Scientist: One arginine stands out in this helical site, with side chains from two binder helices gathered around it. The target is the flagellar protein FliS from Nostoc: MNDFTQTFLLRQEAQANLDNLVSNLQTIQTLLQEGQSPTIENIIKESIYLIEKIMPNLAFDNALKLTYLVRFLVNCLLDLETISSDTDKINQTIQEITIWHDTVITIFQSN

The starting design is a 63-residue minibinder: MPHKELLELYAKLAEQATTPEEKEQGRFLAFVVHRWEHGPPESPDETPEQREARAQLKVLQAL

A model of the two together, with the target as the first chain:
Amino acid sequence: MNDFTQTFLLRQEAQANLDNLVSNLQTIQTLLQEGQSPTIENIIKESIYLIEKIMPNLAFDNALKLTYLVRFLVNCLLDLETISSDTDKINQTIQEITIWHDTVITIFQSN
Amino acid sequence: MPHKELLELYAKLAEQATTPEEKEQGRFLAFVVHRWEHGPPESPDETPEQREARAQLKVLQAL
């Protein structure tokens, strides 16, 4: 496999991981609105895994920015029962996820 | 040892942070890496940021 082909395949894998992360963030928002906490936990865990796979391929500023997203998602896991039982916290979390969703998209459009 | 590659990235990001905003996050990442390497010093003098780093690591280790 030549270097050109290998570089192309690595970028496709990074794009697939990005697409899955974006989709997972949208799904978390939908499930929070519907109140399905057990499924949300697994999707948050998958999202953290996807970020870990994406970060090595990013420039410093973007990789560092995604560490804040990991921190946010871990805090969501820690507080999930509290968030899921409080309508105001659900809405605040959805708003924060919307900001992160847009941020992730912007990071990869600028690369 | 799970997430060793992520924690090595955290260490690099903490070292390279230059702006005040980046240094705040870098310090947090350094706490996470430190606790991974040396174990958790559960102490009444633990700062809220150090407590959060311990909690973050505990979750990451469980994934």

Colleague: That is the target's Arg71, which meets binder Gln25, Phe28, Glu52 and Gln56. All the structures here are computed, and each gain or loss in binding is a prediction rather than a measurement.

Scientist: What does Pro40Val do to the binder?

Colleague: It makes a far poorer predicted binder. Neither residue keeps contact with the target from this loop. Elsewhere, binder Tyr10 replaces His3 in hydrogen bonding to target Glu52, among other rearrangements, but these do not explain so large a drop.

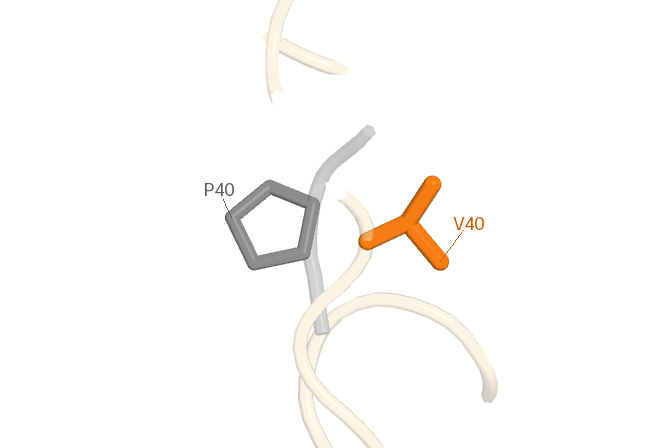
Pro40Val has no target residue near enough to draw; close-ups show the old side chain in gray, the new in orange and target residues in blue. In every panel, a dashed line is a polar contact in that particular model; the description keeps to bonds found in a majority of the models.

Scientist: And Leu13Ile, in the first helix?

Colleague: Predicted binding is reduced. Leucine nestles against the target's Phe60, Ala63 and Leu64, whereas isoleucine misses Ala63. The pose shifts, and binder His3 loses its hydrogen bond. Branching nearer the backbone probably fits this hydrophobic patch less well.

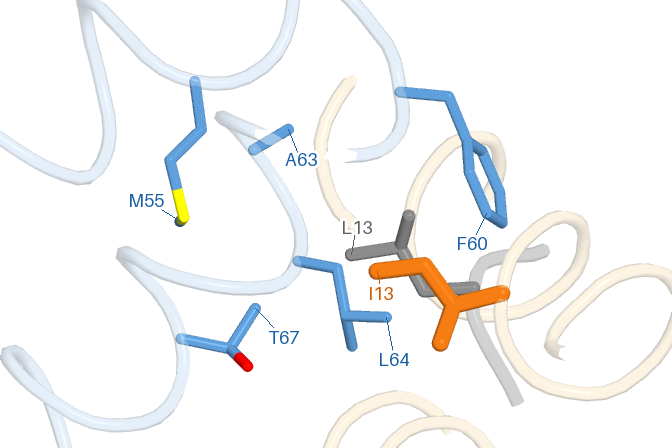
Leu13Ile with target Met55, Phe60, Ala63, Leu64 and Thr67.

Scientist: What about Leu63Glu, at the binder's C-terminus?

Colleague: That is predicted to diminish binding greatly. The leucine rests against target Lys45 and Ile48, and with glutamate the binder has no reliable placement. A charge might seem to suit the lysine, but leucine's nonpolar fit apparently matters more.

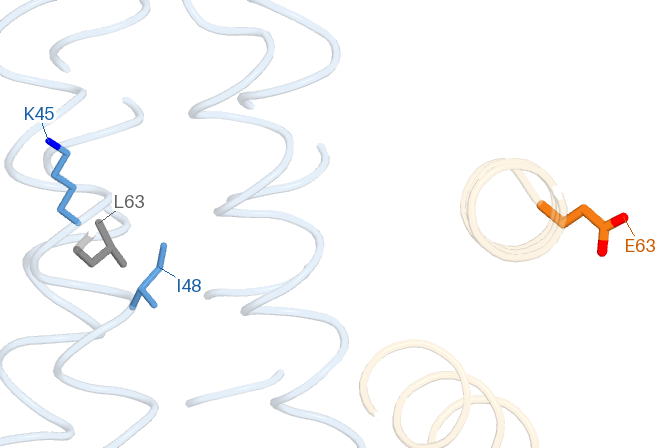
Leu63Glu laid onto the earlier pose, with target Lys45 and Ile48.

Scientist: How does Val59Arg fare?

Colleague: It is far inferior by the score. In the third helix, the valine lies against target Val74 and Leu78. The variant cannot be docked with confidence, plausibly because a long, charged side chain is ill suited to that greasy surface.

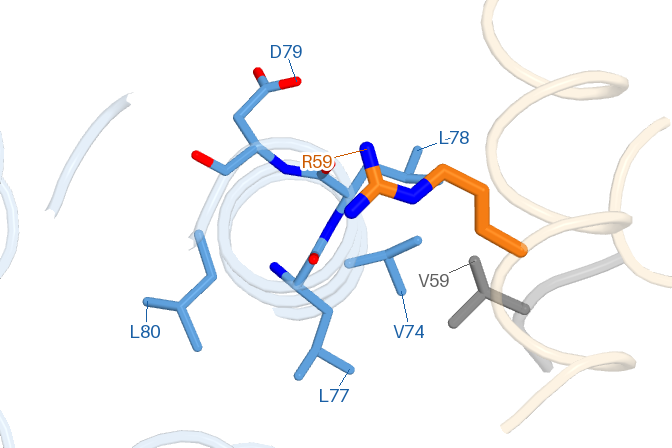
Val59Arg laid onto the earlier pose, near target Val74, Leu77 and Leu78.

Scientist: And Leu63Ser?

Colleague: Predicted binding falls sharply, and the model leaves the binder's position uncertain. Serine is presumably too small and polar to cover target Lys45 and Ile48 as leucine does, so glutamate's charge is unlikely to be the whole story here.

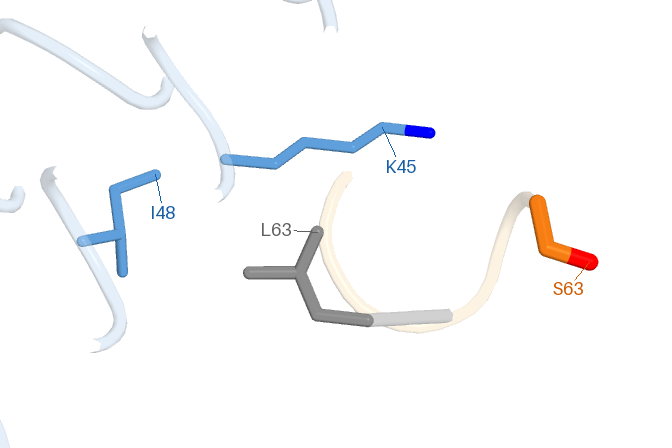
Leu63Ser laid onto the earlier pose, with target Lys45 and Ile48.

Scientist: What happens with Glu22Arg, in the second helix?

Colleague: It is a better predicted binder and becomes the best design so far. The glutamate touches target Phe60 and Leu64 but sits close to the like charge of Asp61. Arginine keeps the Leu64 contact, though not the one with Phe60. No salt bridge appears in this model, so relief of repulsion is the likely benefit.

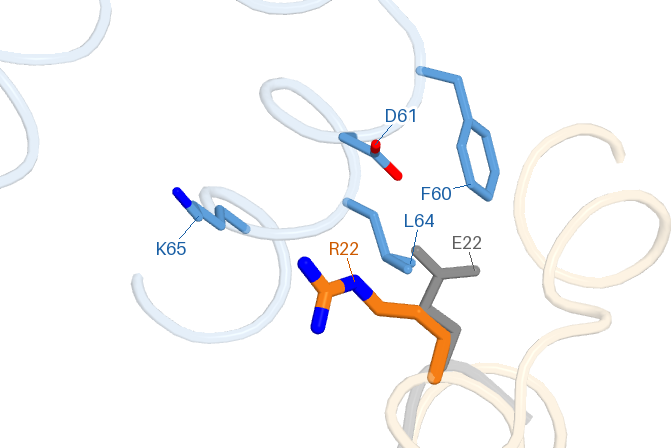
Glu22Arg with target Phe60, Asp61, Leu64 and Lys65.

Scientist: With Arg22 carried forward, what does Ala55Asp do?

Colleague: Predicted binding is essentially unchanged, so alanine stays. It only grazes target Leu78 from the third helix, and aspartate just brushes Val74 and Leu78. This position seems peripheral enough to tolerate a charge.

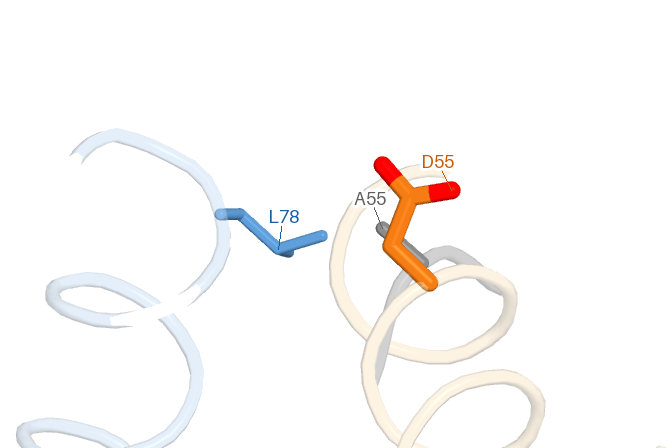
Ala55Asp beside target Leu78.

Scientist: What about Leu13Ser?

Colleague: That variant is a much poorer predicted binder, with no dependable pose. Serine lacks the nonpolar bulk that leucine sets against target Phe60, Ala63 and Leu64. Together with the milder loss from isoleucine, this suggests that both size and shape count.

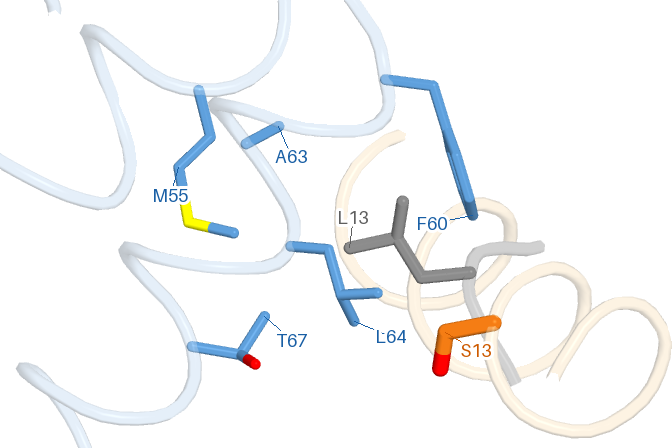
Leu13Ser with target Met55, Phe60, Ala63, Leu64 and Thr67.

Scientist: And Gln16Leu?

Colleague: By the score it is far inferior. The glutamine, late in the first helix, leans on target Phe60. Leucine might look a natural partner for that ring, yet no convincing complex emerges. Glutamine's polar tip or flexibility may matter, though its one contact does not show why.

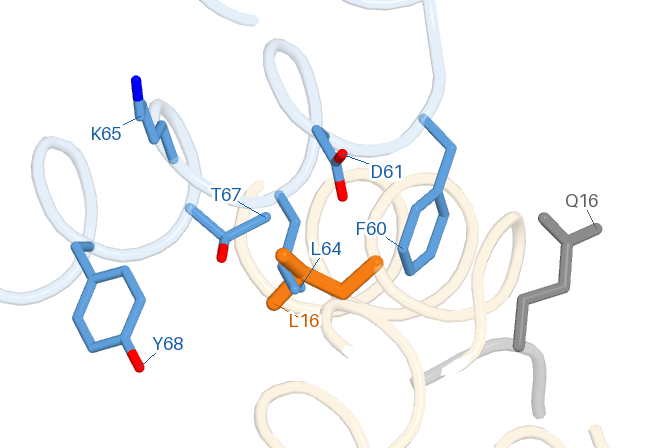
Gln16Leu laid onto the earlier pose, near target Phe60, Asp61 and Leu64.

Scientist: How does Phe28Tyr compare?

Colleague: It is predicted to diminish binding severely. The phenylalanine, in the second helix, lies against target Arg71, and adding just a hydroxyl leaves the docking uncertain. There may be no room or partner for that group, but without a trustworthy structure this is a guess.

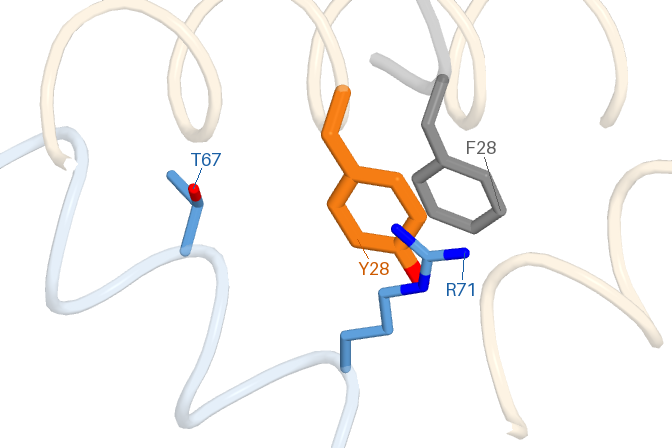
Phe28Tyr laid onto the earlier pose, with target Thr67 and Arg71.

Scientist: What of Gln16Ile?

Colleague: Predicted binding is greatly reduced. As with leucine, replacing the glutamine beside target Phe60 leaves the binder without a settled position. Hydrophobicity alone does not seem to be what this spot needs.

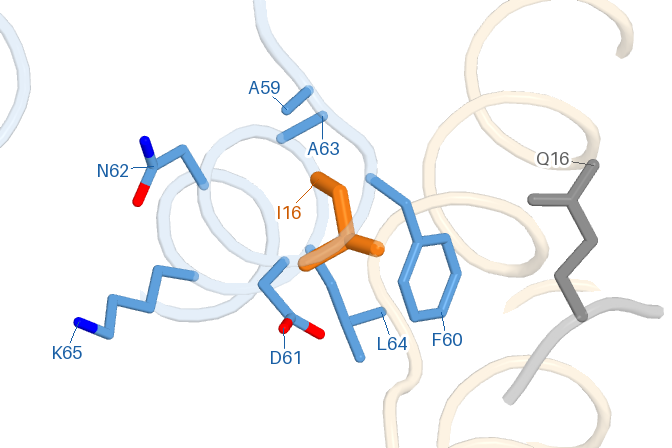
Gln16Ile laid onto the earlier pose, near target Phe60, Asp61 and Leu64.

Scientist: And Leu63Ile?

Colleague: It too is a far poorer predicted binder, with no credible pose. Isoleucine matches leucine in size and greasiness, so all three replacements point to a need for leucine's particular shape by target Lys45 and Ile48. Such sensitivity at a chain end is hard to explain from the contacts alone.

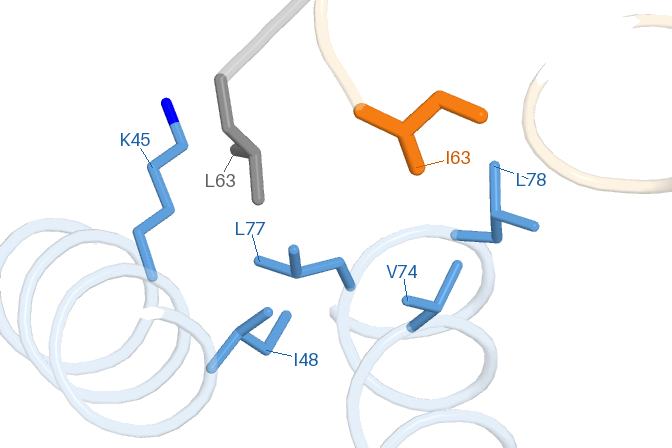
Leu63Ile laid onto the earlier pose, near target Lys45, Ile48 and Val74.

Scientist: What does Glu5Leu do, early in the first helix?

Colleague: It is predicted to boost binding, and joins Arg22 in the best design so far. The glutamate hardly reaches target Glu52, whereas leucine settles against it, with a hydrogen bond involving the backbone. Binder His3 gains contact with target Ile48 and Tyr49, and binder Leu9 with target Pro56, while binder Leu63 loses Ile48. Removing an acid from beside an acid probably lets this end of the helix sit more snugly.

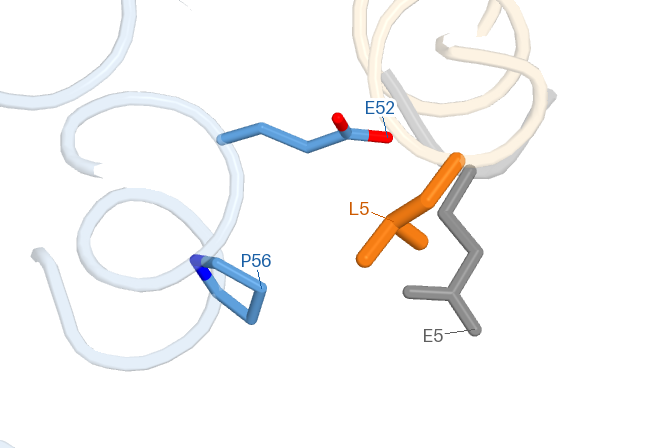
Glu5Leu with target Glu52 and Pro56.

Scientist: On that design, how does Gln16Trp fare?

Colleague: It is much inferior by the score. Tryptophan holds no lasting contact with the target, so glutamine's contact with Phe60 is lost. Three hydrophobic replacements of differing shape now suggest that the slender, polar side chain suits this position.

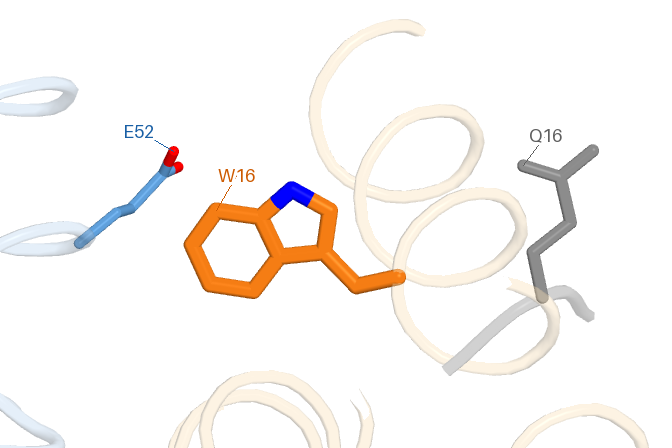
Gln16Trp, with the old binder laid onto the new pose and target Glu52 drawn.

Scientist: And Glu24Asp, in the second helix?

Colleague: Predicted binding stays about the same, and glutamate is kept. In the best design so far it forms a salt bridge with target Arg71, while the shorter aspartate makes no stable contact. That bridge seems dispensable, perhaps because other binder residues already engage the arginine.

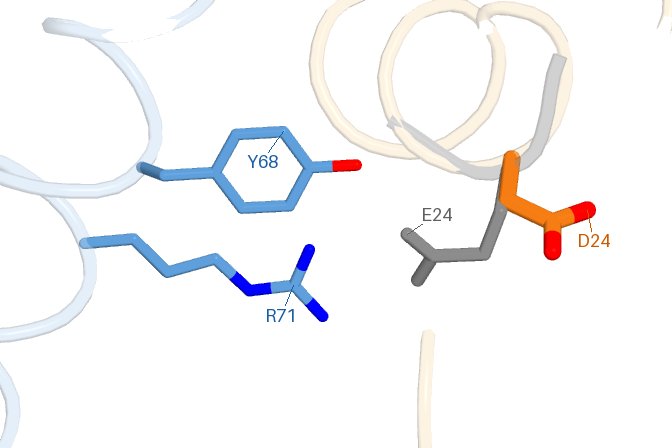
Glu24Asp with target Tyr68 and Arg71.

Scientist: What does Pro40Val do with Leu5 and Arg22 in place?

Colleague: Predicted binding is virtually unchanged, and proline stays. Again neither loop residue holds onto the target. The earlier large loss evidently depends on the rest of the design, or reflects uncertainty in the prediction.

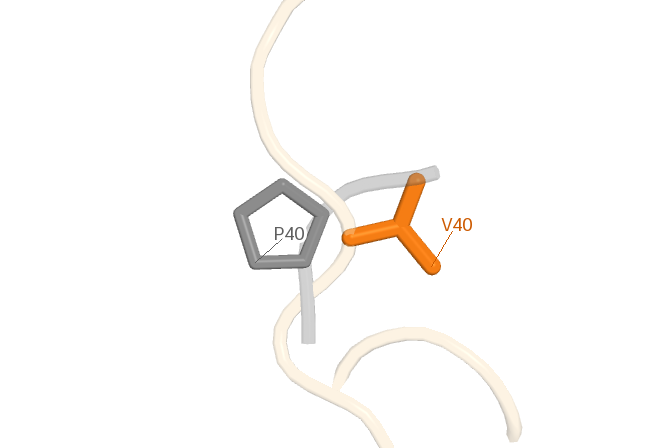
Pro40Val, with no target residue close enough to draw.

Scientist: Which design comes out best overall?

Colleague: The one with Glu5Leu + Glu22Arg, a far better predicted binder than the start. Its interface is modelled with confidence, and in that model binder Arg22 also touches target Phe60 and forms a salt bridge with Asp61. Its sequence is: MPHKLLLELYAKLAEQATTPERKEQGRFLAFVVHRWEHGPPESPDETPEQREARAQLKVLQAL

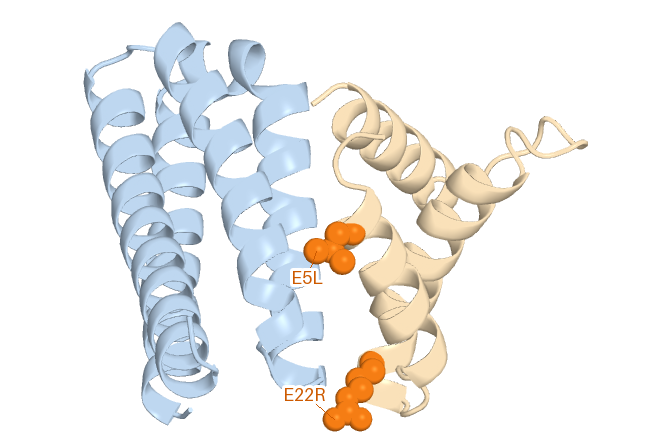
The final complex, with the target in pale blue, the binder in pale orange and the changed side chains, Leu5 and Arg22, as orange spheres.

Scientist: So what does this target want from a binder?

Colleague: The predictions favor closely fitted nonpolar side chains: binder Leu13 against target Phe60, Ala63 and Leu64, binder Val59 against target Val74 and Leu78, and binder Leu63 by target Lys45. They favor glutamine at binder position 16, beside target Phe60, and phenylalanine at 28, against target Arg71. Binder Gln25, Glu52 and Gln56 supply polar bonds to that arginine, although no variant tests them.

Near the target's acids, the predictions prefer leucine at binder position 5, by Glu52, and arginine at 22, by Asp61. Binder positions 24 and 55 tolerate aspartate. They argue against facing those target acids with glutamate, putting charged or small polar residues at the nonpolar anchors, making position 16 hydrophobic, and assuming that isoleucine can stand in for leucine or tyrosine for phenylalanine.